The target is endoribonuclease YbeY: MSFFIEKEVECNFNFDYEKVAEAVVSASLEHENFPYEAEVNLTLTDNEGIHAINKEYRQIDRPTDVLSFPMLSYETPGDFSFLSDENEDDFNPDTGEVMLGDIIISVDKVKEQAVEYGHSEKREFAFLITHSMLHLFGYDHMEADEAAVMEEHQRKILDALGITR

The starting nanobody, numbered sequentially rather than by an antibody scheme: QVQLQESGGGLVQAGDSLRLSCTTSGSTSRLRSVGWFRQAPGEEREFGASIITEVYIRYADSVKGRFTISRDNAKNTVYLQMNSLKAEDTAVYYCAATRGFIVSNLELFRYWGQGTQVTVSS

Co-folded model of the target and the binder:
């Protein structure tokens, strides 16, 4: 696994956020039984930065807490059977890793939502990464039944890490 | 498959301005980040500037306020306007691009141009 974190802003967290992020990404890959080594990129920005990306790439003119940009195209969420030697475009030619996608998080939203929801910044941060990883695996939550499946996967991953509530 | 071509380098005096261009061609539809890196003689290649959106733009501290990155998507071209040039800006300037939302991490920029020399005499 190659996991990269870019800090666009100061991350004044009172926990080891880099270790937490890596642990969440690893646990998410293990939970899904991902069949290859993966490349995942995380960018930590503020409300202004995520607003600009949300506006250009989603045509939504406001900040959000997290954006997920999957590199893979799924027919079924969590079904990786399309990955093979015949489909080399999904693999990084230098590392042989599957390029899973990008996660972009607003540190402002992590702090705001931790206060709003009454739980730790660590819990909120881990939740947003878990949520985004499931999007990178092809899950969505636009329909009620999809949301229920996605929420169950999120709960299991966070429980495995001991990050609950 | 993705090709980057820099142009606009040259020899100038301290205090002058210079505009670099980077034209991208080939399979460009998913390029998310384009940037400029530079390498001075005997130094490591370093981040200069990058553009992800018209308003998501980042600069190295050493060039902030003097350099401006912009793009023209109709021409598949990214520009670096360099004002108030200093002898310390003498370097080979490389255009780089990637399909990820990458700001400045040199190791994650997959596609590189050949470089263009900028020499600022004092």
């Amino acid at each position: 696994m190659s996991f990269f974190i870019e800090k666009e802003v100061e991350c004044n967290f009172n926990f080891d956020y880099e270790k937490v992020a890596e642990a969440v990404v690893s646990a998410s890959l293990e939970h899904e039984n991902f069949p290859y080594e993966a490349e995942v990129n995380l960018t930590l920005t503020d409300n202004e930065g995520i607003h600009a990306i949300n506006k250009e790439y989603r045509q939504i003119d406001r900040p959000t807490d997290v954006l997920s940009f999957p590199m893979l195209s799924y027919e079924t969420p969590g079904d990786f059977s399309f990955l093979s030697d015949e489909n080399e475009d999904d693999f990084n030619p230098d590392t042989g890793e599957v390029m899973l996608g990008d996660i972009i998080i607003s540190v402002d939203k992590v702090k705001e939502q931790a206060v709003e929801y009454g739980h730790s910044e660590k819990r909120e941060f881990a939740f947003l990464i878990t949520h985004s990883m499931l999007h990178l695996f092809g899950y969505d939550h636009m329909e009620a039944d999809e949301a229920a499946v996605m929420e169950e996967h999120q709960r299991k991953i966070l429980d495995a890490l001991g990050i609950t509530r | 498959q993705v090709q980057l071509q820099e142009s606009g380098g040259g020899l100038v005096q301290a205090g002058d301005s210079l505009r670099l261009s980077c034209t991208t061609s080939g399979s460009t539809s998913r390029l998310r980040s384009v940037g400029w890196f530079r390498q001075a003689p005997g130094e490591e290649r370093e981040f200069g500037a990058s553009i992800i959106t018209e308003v998501y733009i980042r600069y190295a501290d050493s060039v902030k306020g003097r350099f401006t990155i912009s793009r023209d998507n109709a021409k598949n071209t990214v520009y670096l306007q360099m004002n108030s040039l200093k002898a310390e800006d003498t370097a080979v300037y490389y255009c780089a691009a990637t399909r990820g939302f990458i700001v400045s991490n040199l190791e994650l920029f997959r596609y590189w141009g050949q470089g263009t020399q900028v020499t600022v005499s004092s």

All structures and binding outcomes here come from computed predictions, not from measurement.

The first trial applies p.Thr53Val + p.Val103Lys to the starting nanobody, the initial template. Thr53 in CDR2 rests against the target's helical Ile53, Glu56 and Tyr57, while Val103 in CDR3 touches target Glu8 and makes a backbone hydrogen bond to target Glu6. The predicted effect on binding is strongly unfavorable. No reliable pose emerges, so neither change can be singled out.

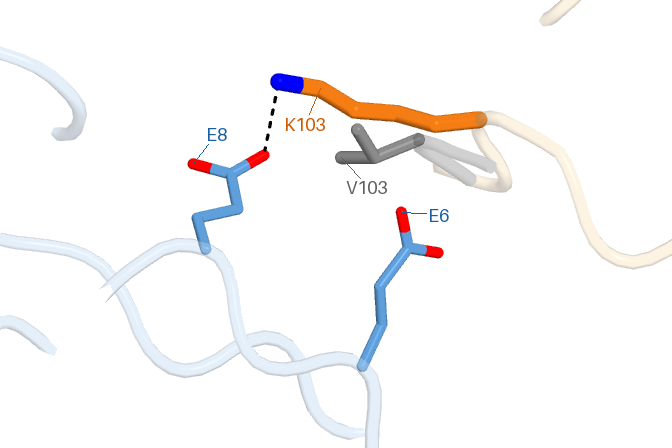
The p.Val103Lys site, with the old side chain gray, the new one orange, and target Glu6 and Glu8 blue. Each close-up shows one of several predicted models, with close polar atoms joined by dashes; the text counts only contacts that most of the models share.

The pair p.Phe101Tyr + p.Ser104Lys alters CDR3. Phe101 lies among target Tyr57, Phe69, Asp102 and Ile104, its backbone bonded to that aspartate, and the Ser104 backbone bonds to target Glu6. The mutant should bind far less avidly than the template. Its placement is uncertain, but burying a hydroxyl in a largely nonpolar patch may be costly.

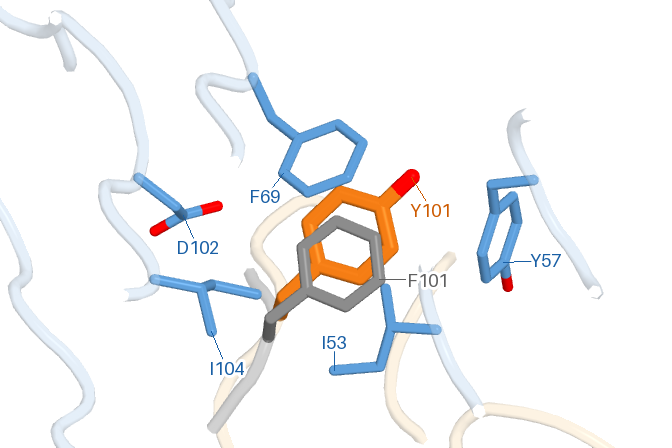
The p.Phe101Tyr site among target Tyr57, Phe69, Asp102 and Ile104.

In p.Ile102His + p.Val103Lys, the replaced residues touch target Asn41 and the Glu6 and Glu8 pair, respectively. Placed in the template, these changes shift predicted binding very unfavorably, leaving no dependable pose. The nearby target glutamates apparently do not guarantee a benefit from lysine.

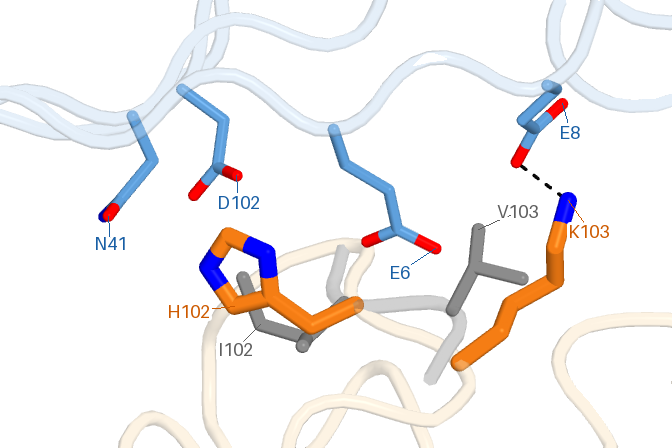
The p.Ile102His + p.Val103Lys changes near target Glu6, Glu8, Asn41 and Asp102.

Next, p.Tyr56Asp + p.Arg110Leu replaces a CDR2 tyrosine that hydrogen-bonds to target Glu8 and Thr45 and covers target Gly49, Ala52 and Ile53, along with a CDR3 arginine paired with target Glu39. The expected effect is much weaker binding. The new contacts are unresolved, though aspartate plausibly sacrifices packing and repels target Glu8.

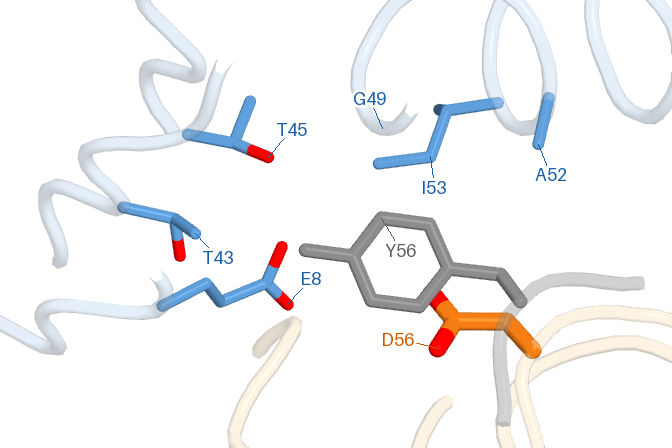
The p.Tyr56Asp site beside target Glu8, Thr45, Ala52 and Ile53.

The single change p.Arg58Tyr replaces a CDR2 arginine that forms a salt bridge with target Glu8. Put simply, the binder is predicted to stick less tightly. No trustworthy pose results, but a neutral ring cannot preserve the charge pair, which may explain the loss.

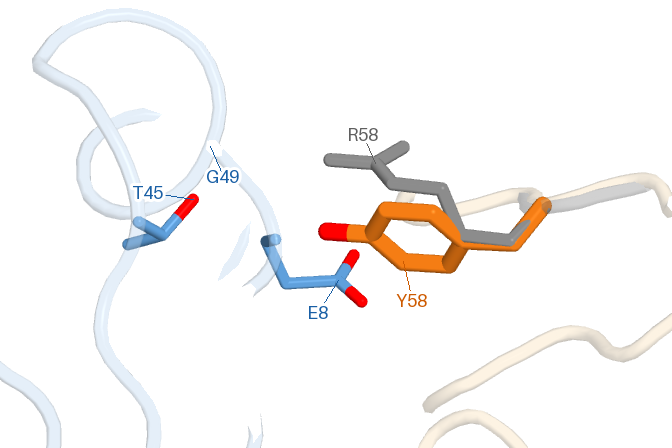
The p.Arg58Tyr variant laid onto the template's pose, with target Glu8, Thr45 and Gly49.

With p.Phe101Asp + p.Arg110Asn, CDR3 exchanges the ring facing target Phe69 and Ile104 and the arginine paired with target Glu39. The computed effect is highly unfavorable. The geometry is undetermined, but a carboxylate probably suits neither those nonpolar residues nor target Asp102.

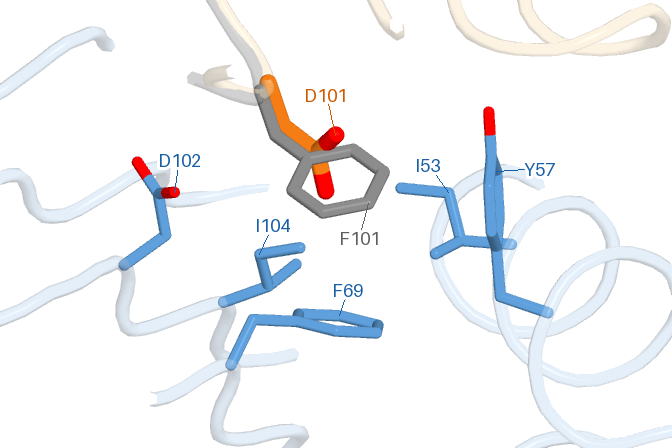
The p.Phe101Asp variant laid onto the template's pose, near target Phe69, Asp102 and Ile104.

The changes p.Arg58Asn + p.Phe101Val shorten both the partner of target Glu8 and the side chain against target Tyr57, Phe69 and Ile104. This mutant is expected to bind much less avidly. It has no well-defined pose; lost charge and lost reach could each contribute.

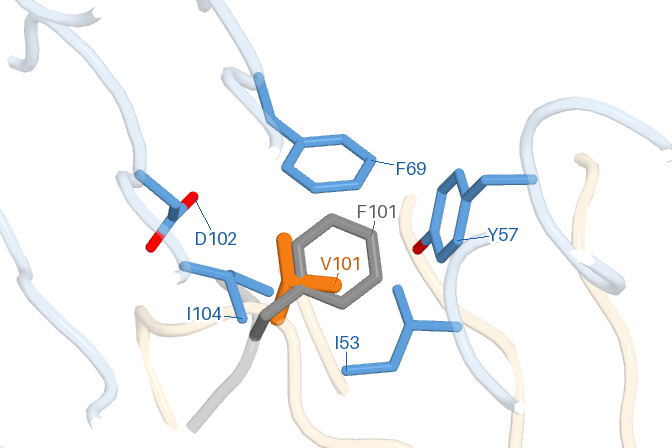
The p.Phe101Val site with target Tyr57, Phe69 and Ile104.

In p.Thr53Gln + p.Phe101Leu, both replaced residues touch target Tyr57, and the phenylalanine also reaches target Phe69 and Ile104. The pair shifts modelled binding sharply for the worse. No reliable contacts explain this, but keeping binder position 101 hydrophobic appears insufficient here.

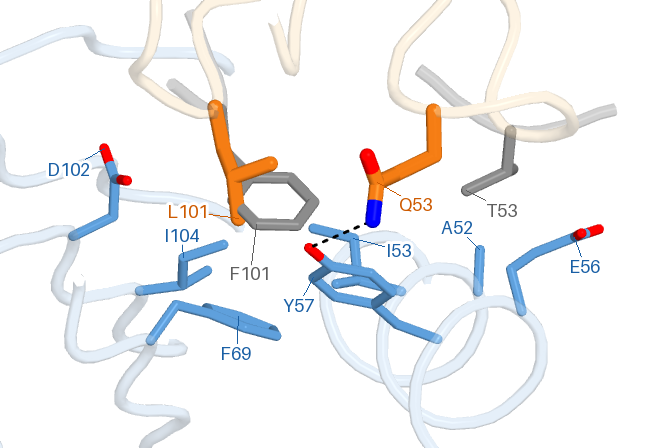
The p.Thr53Gln + p.Phe101Leu changes beside target Ile53, Glu56, Tyr57 and Phe69.

The pair p.Thr53Phe + p.Ser104Arg enlarges the threonine on the target helix and the serine whose backbone bonds to target Glu6. The predicted effect is stronger binding, and this variant becomes the template. Phe53 contacts target Ile53 and Phe69, while Arg104 keeps the backbone bond and adds a salt bridge to target Glu8. Binder Arg32 gains contacts with target Pro70, Met71 and Asp102, although binder Ile52 loses its bond to target Tyr57. Aromatic packing and charge pairing may both help.

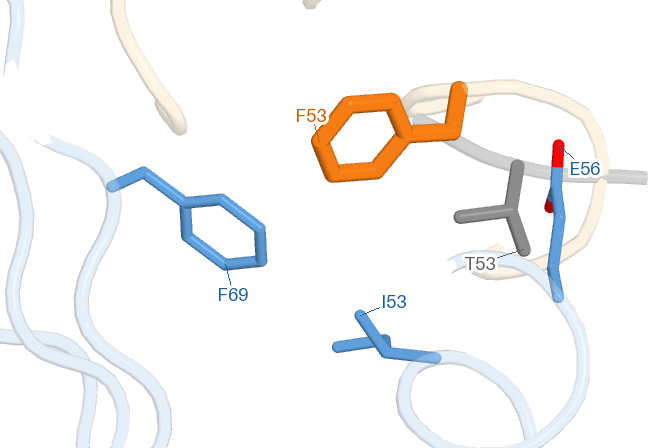
The p.Thr53Phe site, with the old binder laid onto the new pose, beside target Ile53, Glu56 and Phe69.

The change p.Gly100Ser adds a side chain where CDR3 only grazes target Met71 and Asp102. The binder is predicted to stick more tightly, and the serine joins the template. Ser100 hydrogen-bonds to target Asn41, suggesting that a small polar group suits this strand. A new bond from binder Glu54 to target Tyr57 may also contribute.

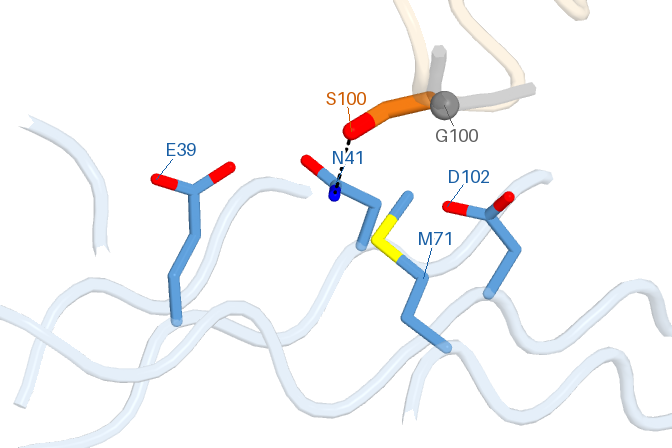
The p.Gly100Ser site among target Glu39, Asn41, Met71 and Asp102.

Next, p.Phe53Met + p.Phe101Tyr changes two rings, the first now against target Tyr57 and Phe69, the second against target Thr43, Ile53, Asp102 and Ile104. The computed effect is strongly unfavorable. Met53 misses target Phe69, Tyr101 meets it but leaves target Ile104, and binder Arg32 loses its bonds to the target's Phe69–Pro70 loop. A disturbed fit around that loop is a plausible cause.

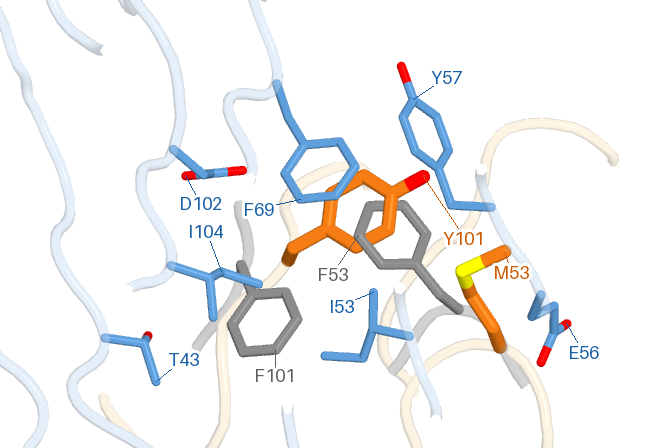
The p.Phe53Met + p.Phe101Tyr changes with target Tyr57, Phe69, Asp102 and Ile104.

The pair p.Phe53Glu + p.Tyr56Arg introduces charges where Phe53 touches target Tyr57 and Phe69, and Tyr56 touches target Thr45, Gly49 and Ile53. The mutant is expected to bind far less avidly than the template. Its pose is unsettled, but charged groups probably substitute poorly for rings on this largely nonpolar surface.

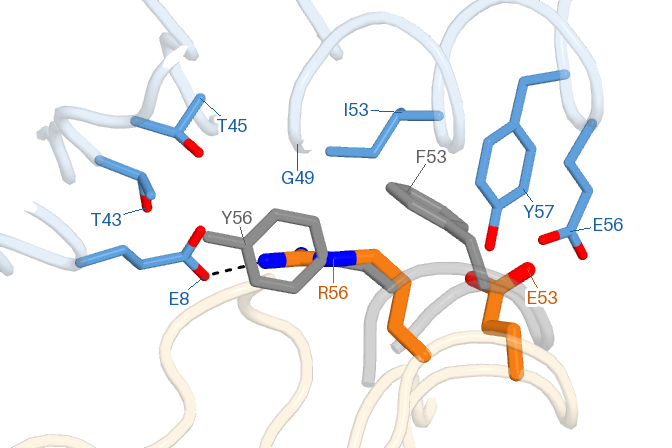
The p.Phe53Glu + p.Tyr56Arg changes near target Thr45, Ile53, Glu56 and Tyr57.

In p.Arg32Lys + p.Phe53Val, the replaced CDR1 arginine bonds to the backbone of target Phe69 and Pro70 and pairs with target Asp102, while the phenylalanine touches target Tyr57 and Phe69. Together the changes shift predicted binding very unfavorably. Both new residues make only glancing contact. Lysine keeps the charge but lacks arginine's branched hydrogen-bonding head, and valine may be too short.

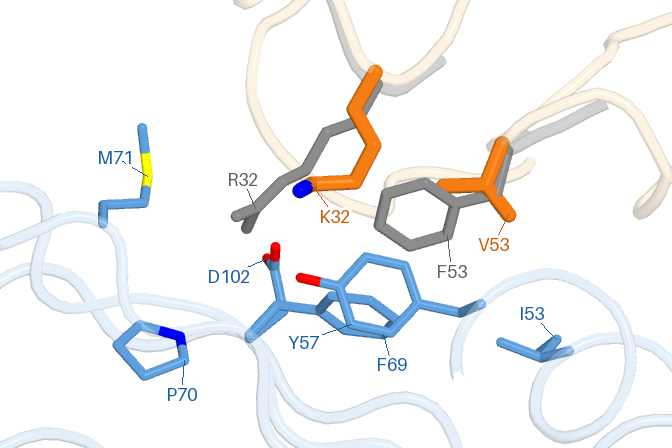
The p.Arg32Lys + p.Phe53Val changes beside target Tyr57, Phe69, Pro70 and Asp102.

With p.Val55Ile + p.Arg99Phe, the binder exchanges a CDR2 valine on target Ala52, Ile53 and Glu56, and a CDR3 arginine bonded to the backbone of target Asp89. The expected effect is weaker binding. Ile55 no longer touches target Ile53, Phe99 settles against target Met71 and Met99, and binder Glu54 loses its bond to target Tyr57. The new packing apparently does not repay these losses.

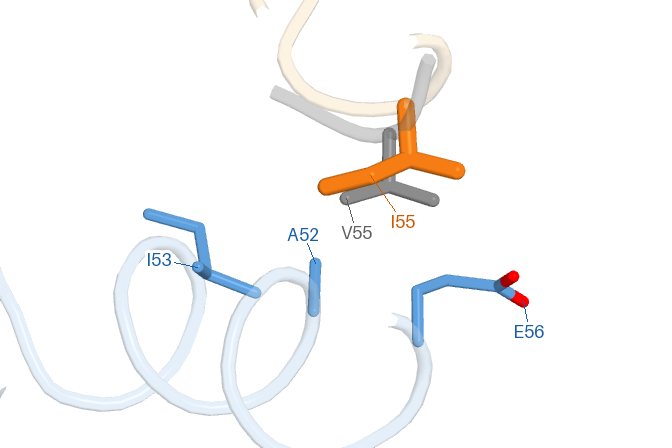
The p.Val55Ile site against target Ala52, Ile53 and Glu56.

The pair p.Tyr56Trp + p.Phe101Met replaces the tyrosine bonded to target Thr45 and the ring against target Thr43, Ile53, Asp102 and Ile104. Put simply, the binder is predicted to stick more tightly, and both changes enter the template. Trp56 spans target Ile53, Glu56 and Tyr57, while Met101 fits against target Phe69, Asp102 and Ile104, retaining the backbone bond. Binder Arg30 gains a salt bridge to target Asp89, as binder Arg104 loses its bridge to target Glu8. A broader ring and a long, flexible nonpolar chain may fit well together, but their contributions cannot be separated.

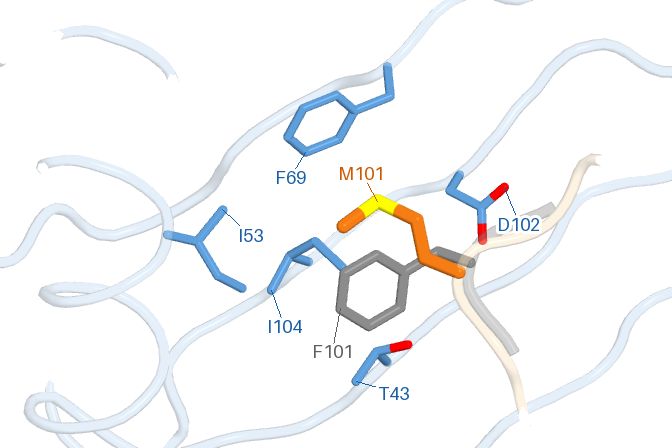
The p.Phe101Met site among target Phe69, Asp102 and Ile104.

The change p.Arg32Tyr replaces the arginine that bonds to the backbone of target Phe69 and Pro70 and touches target Met71. Its predicted effect is unfavorable. Tyr32 keeps only the packing against target Phe69, and binder Arg30 loses its salt bridges to target Asp89 and Asp90. A ring seems unable to replace arginine's hydrogen bonds to this loop.

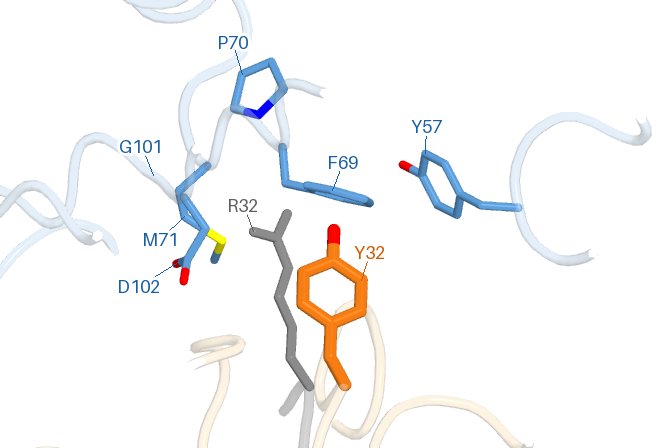
The p.Arg32Tyr site beside target Phe69, Pro70 and Met71.

The best design carries p.Thr53Phe + p.Tyr56Trp + p.Gly100Ser + p.Phe101Met + p.Ser104Arg and is predicted to bind far better than the start: QVQLQESGGGLVQAGDSLRLSCTTSGSTSRLRSVGWFRQAPGEEREFGASIIFEVWIRYADSVKGRFTISRDNAKNTVYLQMNSLKAEDTAVYYCAATRSMIVRNLELFRYWGQGTQVTVSS

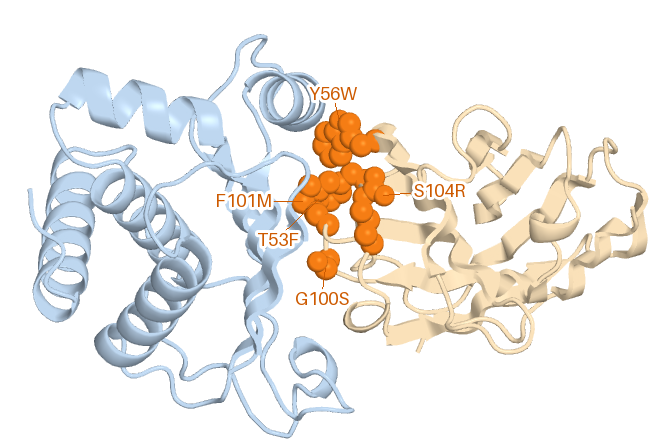
The final complex, with the target pale blue, the binder pale orange, and side chains differing from the start as orange spheres.

The predictions favor a nonpolar core on the binder, with aromatic Phe53 against target Phe69, broad Trp56 along the target helix, and flexible Met101 beside target Phe69 and Ile104. Alongside it, CDR3 follows the target's strands: small, polar Ser100 bonds to target Asn41 and Asp102, aliphatic Ile102 and Leu108 cover target Phe4, and the backbones of Val103 and Arg104 bond to target Glu6. Binder arginines complete the interface, with Arg32 holding the target's Phe69–Pro70 backbone, Arg58 pairing with target Glu8, and Arg30 and Arg99 with target Asp89.

Single changes support serine at binder position 100 and argue against tyrosine at 32 or 58. Less certainly, because they appear only in pairs, the predictions disfavor small or polar residues at binder position 53, charges at 56, lysine at 103, and tyrosine, aspartate, valine or leucine at 101.